# Shaping a nanobody against a ModE-family regulator

The target is a putative ModE-family transcriptional regulator from Bacillota, possibly just one domain of it. Its binding site is mostly helical, with small hydrophobic side chains and a glutamate beside a loop bearing a glycine and a tyrosine.

Target sequence: MKLESRFWIVQNGEKVFGRGPCILLKTIDRFGSLNKAAKELDMSYSKAWSIINRAERALGYSFLERETGGIDGGGSYLTVEGKAIVKAYEGFCKEAEESVEEIFKKYFKDI

Starting nanobody (VHH): DVQLQASGGGSVQAGGSLRLSCVASQNVFSRSSVGWYRQVPGSQRERVALIVLDYIDFAGSVEGRFTISRDNAKNSIYLQMNNLKPEDSAVYYCRAQRGREYWGQGTQVTVSS

Backbone model:
């Protein structure tokens, strides 16, 4: 028997960060491009941009740096703030999932 | 309106130390991206050190020589600068960002050979 858990951050009743935004930021950093990251994740560029913009406004950080020029009109990379939120979210999830699994085993061990 | 006041600059010999302070007029540092930038006349400001959540970032040129800290009770951030080099001479600016961006007025650091 296995527990699945998911965590996301809410502000004023609205989801503003979570697994999806975190994966998107990591994919942008990996490919150096919001457009390529959106394609890799099978979403539109405008949806990807909206996800990032909403998270940036809610958390008060700019997560992307832009580089001008290049074949595709420029690149995008994580700011220090973008790297910080990804690291914080992943670290939190790892610790939380481990703790919740121990609690789950405590109560469901003998079923 | 939030005001940031930077201080602690001055003249030192190479190898010396200085500690910069930045005091905010309101509680702006506790939930912000905070840090220090520097500028030499004729150049763009460059990032020196940032704190974002528990993440600390340093420019490669100062790593191992500078440390950054935040004291939320005093609405202050600090930059401890050790083993200073002439290349570290610049005006140092503190910055806080949470939605809006706030800058201090700068403090001059001069390192002589």
């Amino acid at each position: 028997m296995k527990l699945e858990s998911r965590f996301w951050i809410v502000q004023n009743g609205e989801k503003v960060f979570g697994r999806g935004p975190c994966i998107l930021l990591k994919t942008i950093d990996r490919f150096g491009s919001l457009n390529k990251a959106a394609k890799e994740l099978d979403m539109s560029y405008s949806k990807a941009w909206s996800i990032i913009n909403r998270a940036e406004r809610a958390l008060g950080y700019s997560f992307l740096e832009r580089e001008t020029g290049g074949i595709d009109g420029g690149g995008s990379y994580l700011t220090v703030e973008g790297k910080a939120i990804v690291k914080a979210y992943e670290g939190f999830c790892k610790e939380a999932e481990e703790s919740v699994e121990e609690i789950f085993k405590k109560y469901f061990k003998d079923i | 309106d939030v005001q940031l006041q930077a201080s602690g600059g001055g003249s030192v010999q190479a190898g010396g130390s200085l500690r910069l302070s930045c005091v905010a007029s309101q509680n702006v540092f506790s939930r912000s991206s905070v840090g220090w930038y520097r500028q030499v006349p004729g150049s763009q400001r460059e990032r020196v050190a940032l704190i974002v959540l528990d993440y600390i970032d340093f420019a490669g040129s100062v790593e191992g020589r500078f440390t950054i800290s935040r004291d939320n009770a005093k609405n202050s951030i600090y930059l401890q600068m050790n083993n200073l080099k002439p290349e570290d001479s610049a005006v140092y600016y503190c910055r806080a960002q949470r939605g809006r961006e706030y800058w201090g007025q700068g403090t001059q650091v001069t390192v002589s050979s």

Nothing here is measured: the structures are predictions, and every binding outcome is inferred from them. Residues are numbered sequentially along each chain, not by an antibody scheme.

At the start, the binder's Ser33 in CDR1 and Arg95 in CDR3 engage target Glu81. CDR2 covers target Val80, Ala84 and Ile85, while the CDR3 backbone meets the target loop. Each design mutates the working design, meaning the best binder so far.

## 1. Glu101Asp

Shortening this acidic CDR3 side chain with Glu101Asp leaves predicted binding essentially unchanged. Neither version makes steady contact with the target. Elsewhere, binder Arg98 gains a hydrogen bond to the backbone of target Leu59, while binder Arg95 loses its salt bridge to target Glu81. The two effects may offset each other, and the starting nanobody remains the working design.

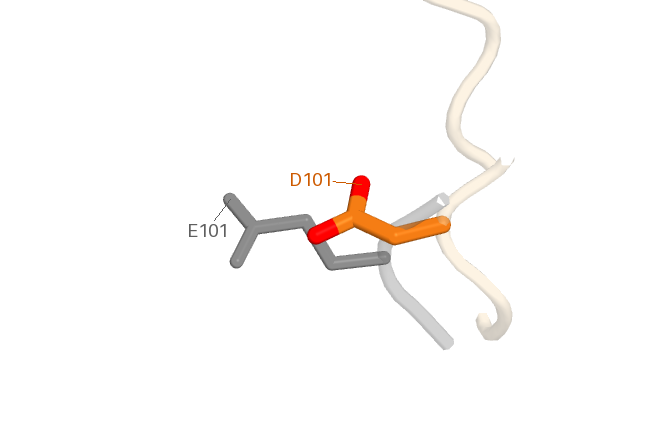
Glu101Asp, with the old side chain gray and the new one orange; target residues, blue in close-ups, are too distant to appear here. Throughout, dashed lines are the polar contacts of just the one model drawn; the text goes by what most predictions agree on, which may be fewer bonds.

## 2. Arg31Phe and Gly99Thr

Together, Arg31Phe and Gly99Thr give a far poorer predicted binder, which the model cannot place with confidence. Binder Arg31 originally only grazes target Tyr61, whereas binder Gly99 shares a backbone hydrogen bond with target Gly60. A branched threonine could hinder that close approach, though either mutation may be responsible.

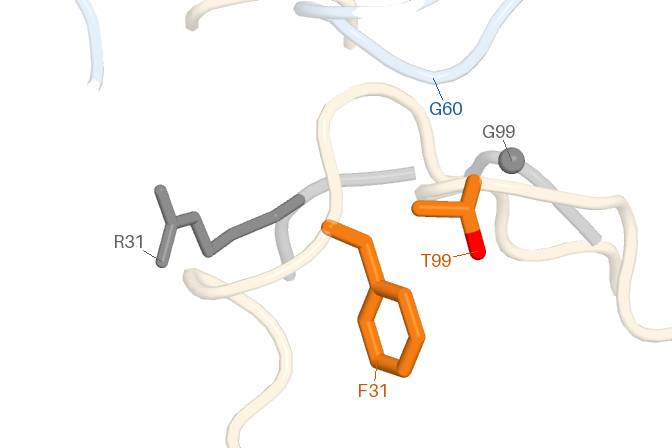
Gly99Thr and Arg31Phe, shown with target Gly60.

## 3. Asp57Ile and Gly99Thr

The design carrying Asp57Ile and Gly99Thr ranks far lower and has no reliable pose. Binder Asp57 rests against target Val80, which looks like a natural partner for isoleucine. However, threonine again replaces the glycine that bonds to the target loop, so isoleucine's own effect is unknown.

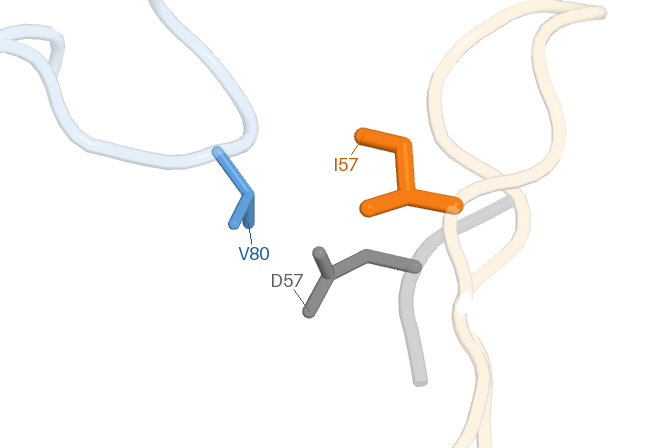
Asp57Ile beside target Val80.

## 4. Arg31Tyr, Ser32Ala and Tyr55Glu

With Arg31Tyr, Ser32Ala and Tyr55Glu, predicted binding is sharply reduced. Binder Arg31 and Ser32 only brush target Tyr61, but binder Tyr55 lies across target Val80, Ala84 and Lys87. Glutamate might suit the lysine, yet it would also bring charge to nonpolar surface. The new pose is too uncertain to check this, and the CDR1 mutations could matter as much.

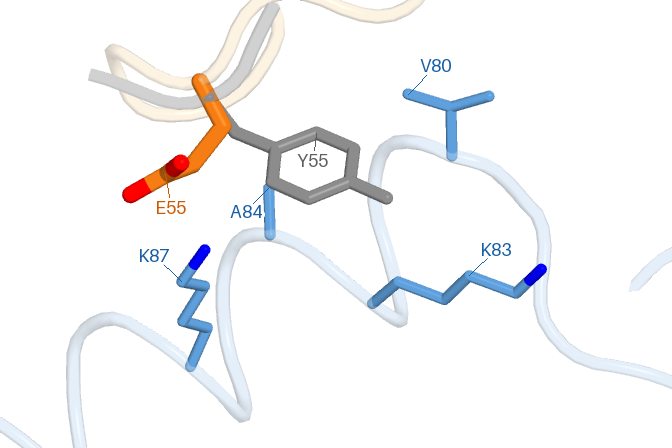
Tyr55Glu laid onto the earlier pose, with target Val80, Lys83, Ala84 and Lys87.

## 5. Val52Gln and Arg98Trp

Combining Val52Gln with Arg98Trp is predicted to be very harmful. Binder Val52 nestles among target Tyr61, Glu81 and Ala84, while binder Arg98 just reaches target Gly60. A longer, polar glutamine may fit that central spot badly, or tryptophan may be too bulky beside the loop. No dependable pose emerges to distinguish these possibilities.

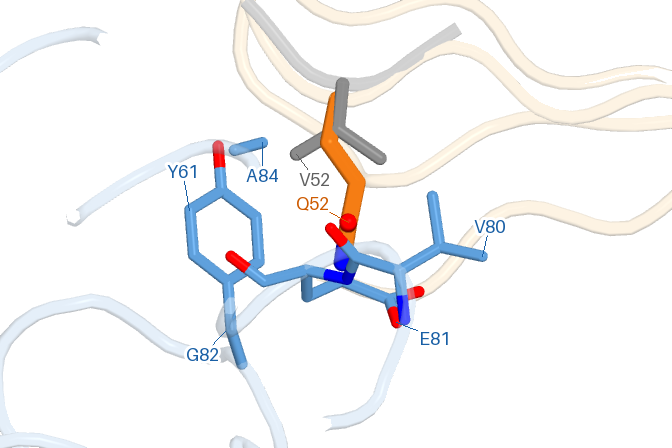
Val52Gln overlaid on the earlier pose, among target Tyr61, Val80, Glu81 and Ala84.

## 6. Gln97Arg

Gln97Arg alone makes the nanobody much less likely to bind, by the model. The original glutamine lightly touches target Gly60, Tyr61, Ser62 and Glu81, and the mutant cannot be positioned reliably. An attraction to the glutamate seems plausible, but arginine's broad guanidinium group may be hard to accommodate here.

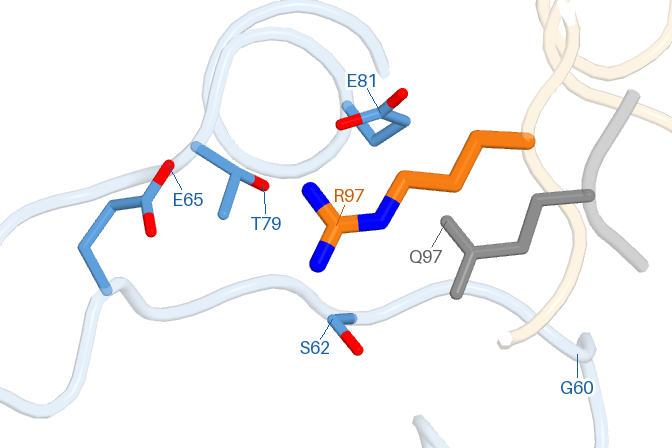
Gln97Arg with target Gly60, Ser62, Glu65, Thr79 and Glu81.

## 7. Arg31Asn and Leu53Lys

Arg31Asn and Leu53Lys produce a design that ranks much lower, with its placement unresolved. Binder Leu53 makes a hydrophobic contact with target Ile85, which offers nothing to compensate a lysine's charge. That mismatch is a reasonable suspect, although losing binder Arg31 may also contribute.

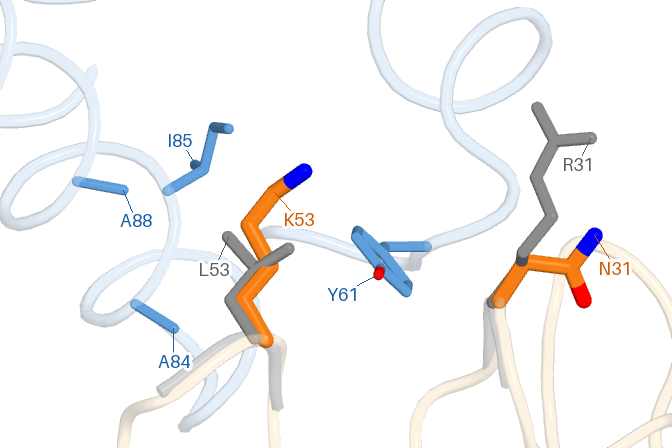
Leu53Lys and Arg31Asn laid onto the earlier pose, with target Tyr61, Ala84, Ile85 and Ala88.

## 8. Ser33Asp

The single mutation Ser33Asp greatly reduces predicted binding. The serine sits against target Tyr61 and Glu81 and hydrogen-bonds to the latter. Aspartate replaces a hydroxyl donor with a negative charge next to another negative charge, and that repulsion probably explains why no convincing complex forms in the model.

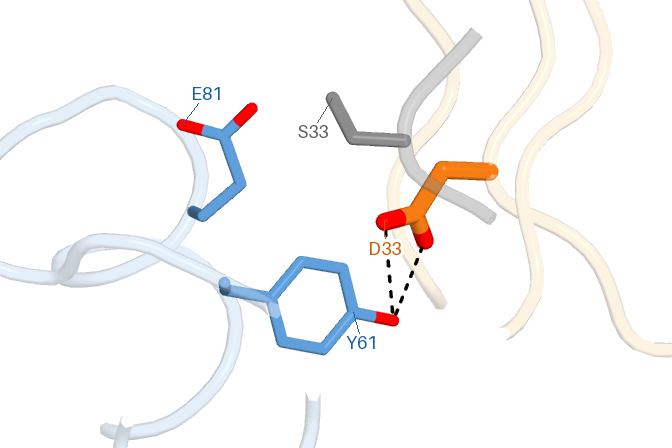
Ser33Asp next to target Tyr61 and Glu81.

## 9. Ser32Ala and Arg98Leu

Together, Ser32Ala and Arg98Leu give a better predicted binder, which becomes the working design. Binder Ala32 gives up serine's faint contact with target Tyr61, and binder Leu98 skims target Leu59 as well as Gly60. Elsewhere, binder Gln97 settles against target Tyr61, while framework Arg47 of the binder leaves target Val80.

A nonpolar leucine may suit this edge of the site and help CDR3 settle, but the mutations' contributions cannot be separated.

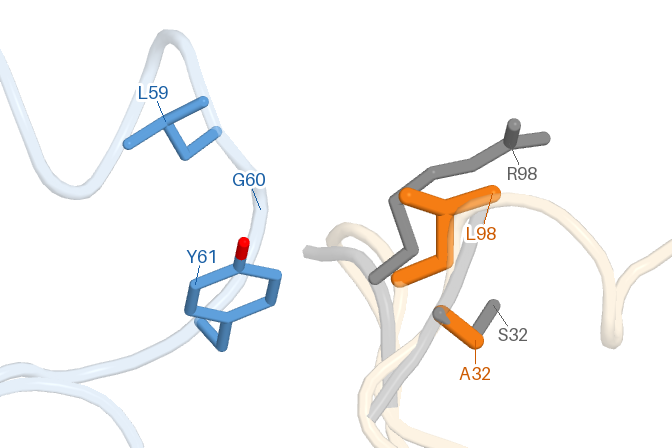
Arg98Leu and Ser32Ala with target Leu59, Gly60 and Tyr61.

## 10. Asp54Thr, Tyr55Ser and Gln97Lys

With Asp54Thr, Tyr55Ser and Gln97Lys, predicted binding is improved, and all three join the working design. Binder Thr54 just reaches target Ala88, where aspartate had no steady contact. Binder Ser55 keeps tyrosine's contact with target Ala84 but not those with Val80 and Lys87. Meanwhile, binder Arg47 returns to target Val80 and binder Leu53 extends onto target Ala88, so removing the ring may let its neighbors sit closer.

Binder Lys97 rests on target Tyr61 as glutamine did. This suggests that positive charge alone was not arginine's problem in design 6.

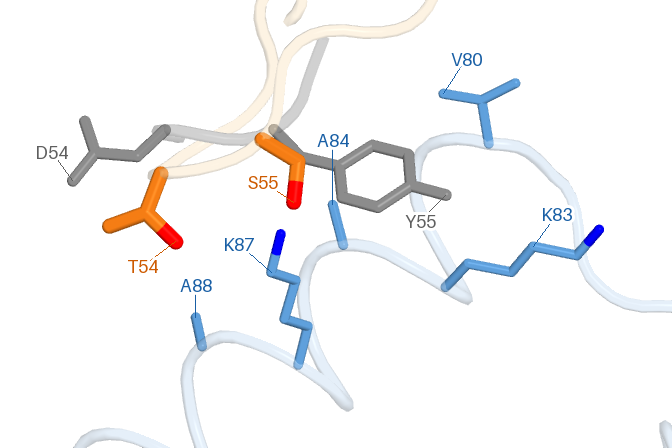
Tyr55Ser and Asp54Thr with target Val80, Lys83, Ala84, Lys87 and Ala88.

## 11. Val52Leu and Gly99Ala

The pair Val52Leu and Gly99Ala is predicted to be severely harmful, leaving no trustworthy pose. Each adds just one carbon, the first among target Tyr61, Glu81 and Ala84, the second where the backbone bonds to target Gly60. At least one of these positions seems to tolerate little change in shape.

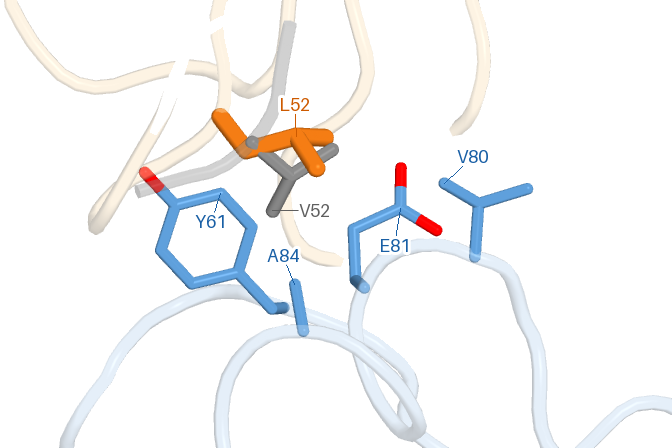
Val52Leu among target Tyr61, Val80, Glu81 and Ala84.

## 12. Leu50Met and Gly99Ser

The design with Leu50Met and Gly99Ser ranks lower. Methionine preserves leucine's contact with target Val80, and serine preserves the backbone hydrogen bond to target Gly60, so that bond does not strictly require glycine. Target Tyr61 changes partners, losing binder Lys97 while gaining binder Leu53 and a backbone hydrogen bond from binder Arg31. These exchanges do not clearly explain the decline.

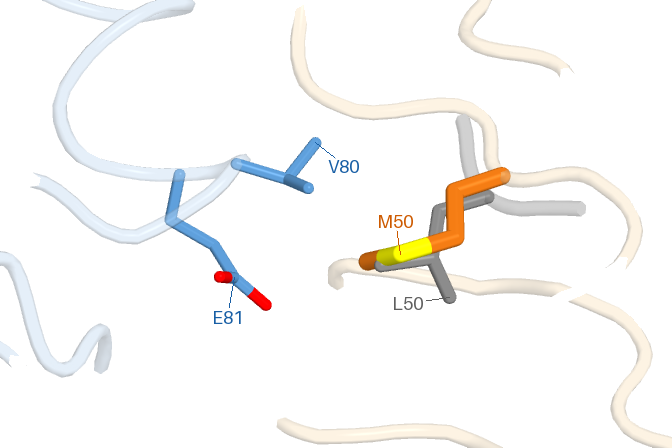
Leu50Met beside target Val80 and Glu81.

## 13. Leu98His

Leu98His yields a much poorer predicted binder. Histidine replaces leucine's light touch with a hydrogen bond to the backbone of target Leu59, and binder Arg31 gains a backbone hydrogen bond to target Tyr61. However, binder Ser55 comes away from target Ala84, and binder Lys97 from target Tyr61. Hydrogen bonds must repay the cost of displacing water, and these may not make up for the lost packing.

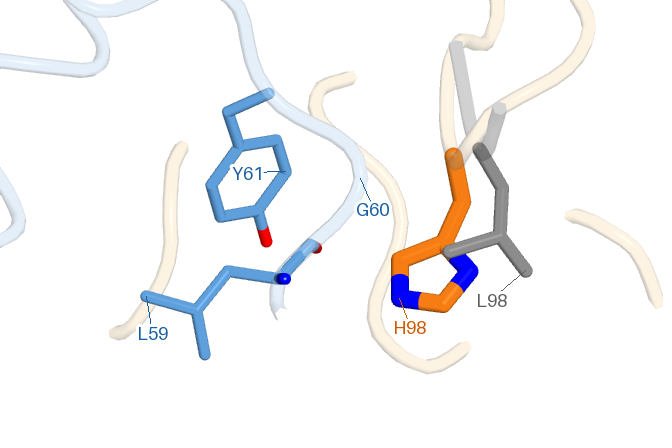
Leu98His with target Leu59, Gly60 and Tyr61.

## 14. Ser55Tyr and Leu98Arg

Ser55Tyr and Leu98Arg restore two starting residues, and predicted binding is strongly reduced. Tyrosine reaches target Lys87 as well as Ala84, but binder Leu53 loses target Ala88. Arginine grazes only target Gly60, giving up Leu59. This supports keeping the binder's Ser55 and Leu98, without showing which matters more.

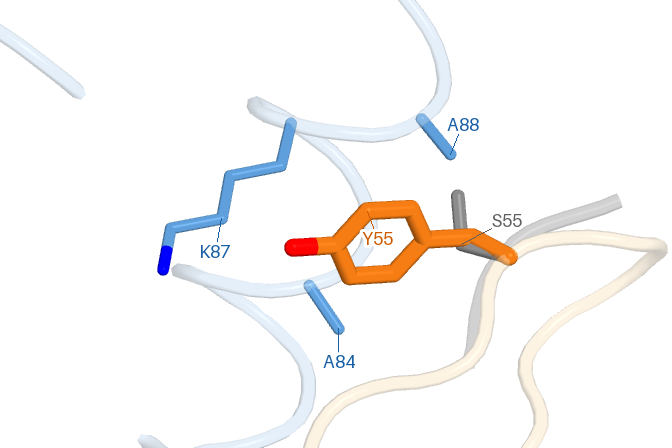
Ser55Tyr, with the old binder laid onto the new pose, near target Ala84, Lys87 and Ala88.

## 15. Leu50Pro, Leu53Trp and Asp57Glu

Changing CDR2 through Leu50Pro, Leu53Trp and Asp57Glu makes binding far less likely, by the model. The binder's Leu50 and Asp57 normally meet target Val80, and its Leu53 covers target Ile85 and Ala88. Proline could distort the backbone and tryptophan could crowd the helix, but without a credible pose both remain guesses.

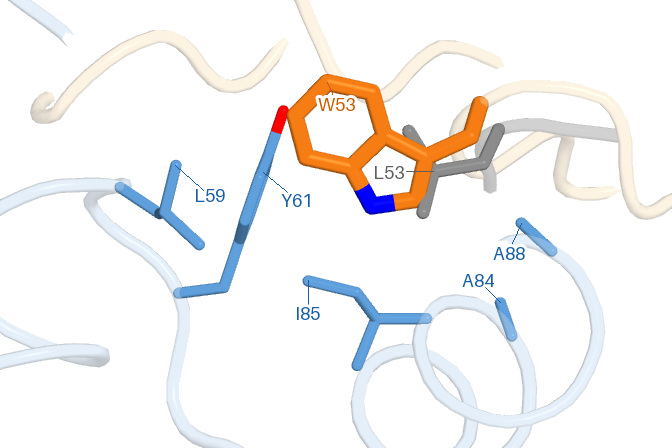
Leu53Trp with target Leu59, Tyr61, Ala84, Ile85 and Ala88.

## 16. Ser33Lys, Leu50His and Leu53Met

A design combining Ser33Lys, Leu50His and Leu53Met ranks far lower and finds no well-defined position on the target. Lysine complements the charge of target Glu81, but may be too long for serine's place. The other mutations alter hydrophobic contacts with target Val80, Ile85 and Ala88, so the cause could lie there too.

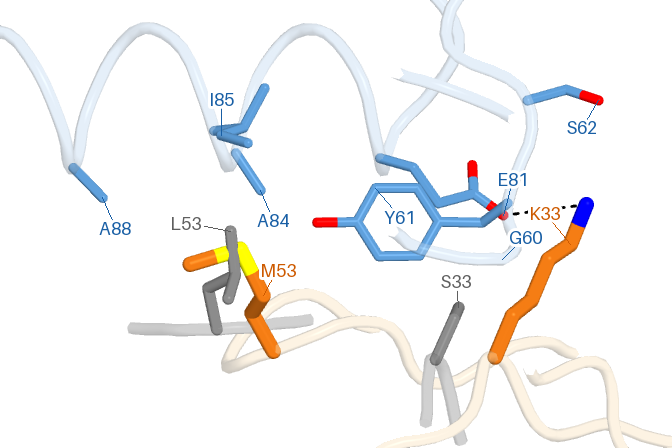
Ser33Lys and Leu53Met with target residues including Tyr61, Glu81, Ile85 and Ala88.

## 17. Arg31Val

On its own, Arg31Val is predicted to be very harmful. The arginine only brushes target Ala58 and Tyr61, yet with valine the model cannot settle on a complex. Such slight contacts do not explain so large an effect. The result does suggest that replacing this arginine could have contributed in designs 2, 4 and 7.

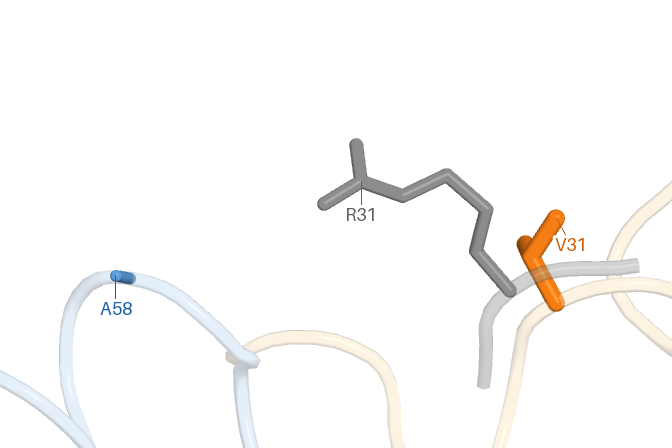
Arg31Val near target Ala58.

## 18. Ser33Glu, Asp57Thr and Arg95Leu

Ser33Glu, Asp57Thr and Arg95Leu make a far poorer predicted binder with an uncertain pose. Target Glu81 is deprived of both its serine donor and its arginine partner, and would face another acid instead. This fits the repulsion inferred for Ser33Asp, although the threonine facing target Val80 may also play a part.

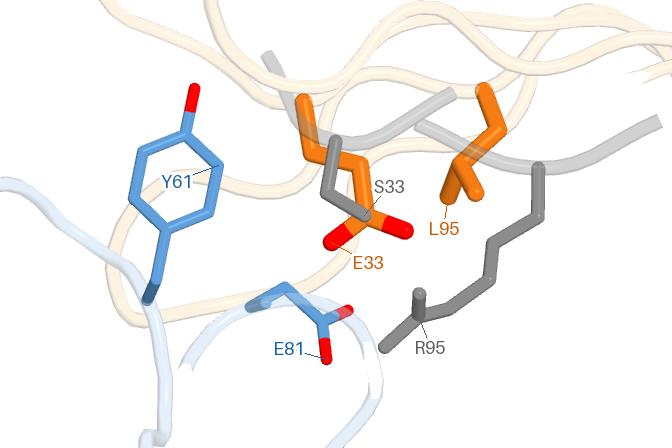
Ser33Glu and Arg95Leu beside target Tyr61 and Glu81.

## 19. Val34Ser

With Val34Ser, the design ranks higher and becomes the working design. Neither valine nor serine has a steady contact with the target, so the contacts offer no explanation. An indirect effect on the shape of CDR1, including neighboring binder Ser33, is one possibility.

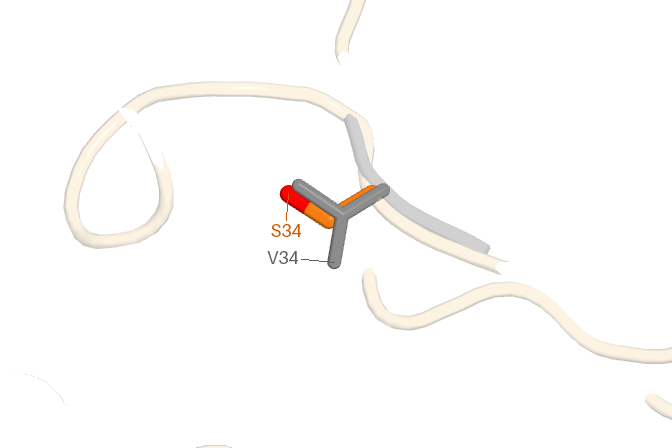
Val34Ser, with no target residue close enough to be drawn.

## What this target wants from a binder

Design 19 is the best overall, carrying Ser32Ala, Val34Ser, Asp54Thr, Tyr55Ser, Gln97Lys and Arg98Leu. It is a far better predicted binder than the start, though confidence in its interface is moderate.

Final sequence: DVQLQASGGGSVQAGGSLRLSCVASQNVFSRASSGWYRQVPGSQRERVALIVLTSIDFAGSVEGRFTISRDNAKNSIYLQMNNLKPEDSAVYYCRAKLGREYWGQGTQVTVSS

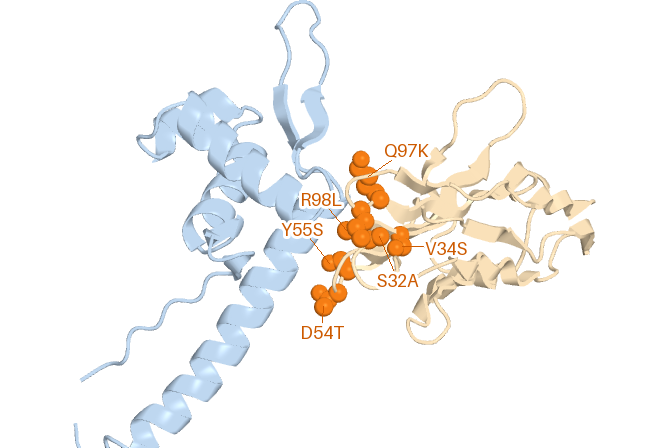
The final complex, with the target pale blue, the binder pale orange and side chains that differ from the start as orange spheres.

Around target Glu81, the predictions favor a small hydrogen-bond donor at binder position 33 and a compact hydrophobe at 52, both also touching target Tyr61. Binder Arg95 adds a salt bridge, though one design loses it at no net predicted cost.

Along the target helix, the preferred design sets binder Arg47, Leu50 and Asp57 against target Val80, and an aliphatic Leu53 against target Ile85 and Ala88. A small Ser55 on the binder is enough to meet target Ala84. At the loop, binder Lys97 lies on target Tyr61, a nonpolar Leu98 follows, and Gly99 bonds to the backbone of target Gly60. The predictions also favor the binder's Arg31 and Ser34, for reasons the contacts do not reveal.

The clearest things to avoid in the binder are valine at 31, an acid at 33, arginine at 97 and histidine at 98. Larger residues at 52 or 99 and replacements for the leucines at 50 and 53 also look unfavorable, though that evidence comes only from combined mutations.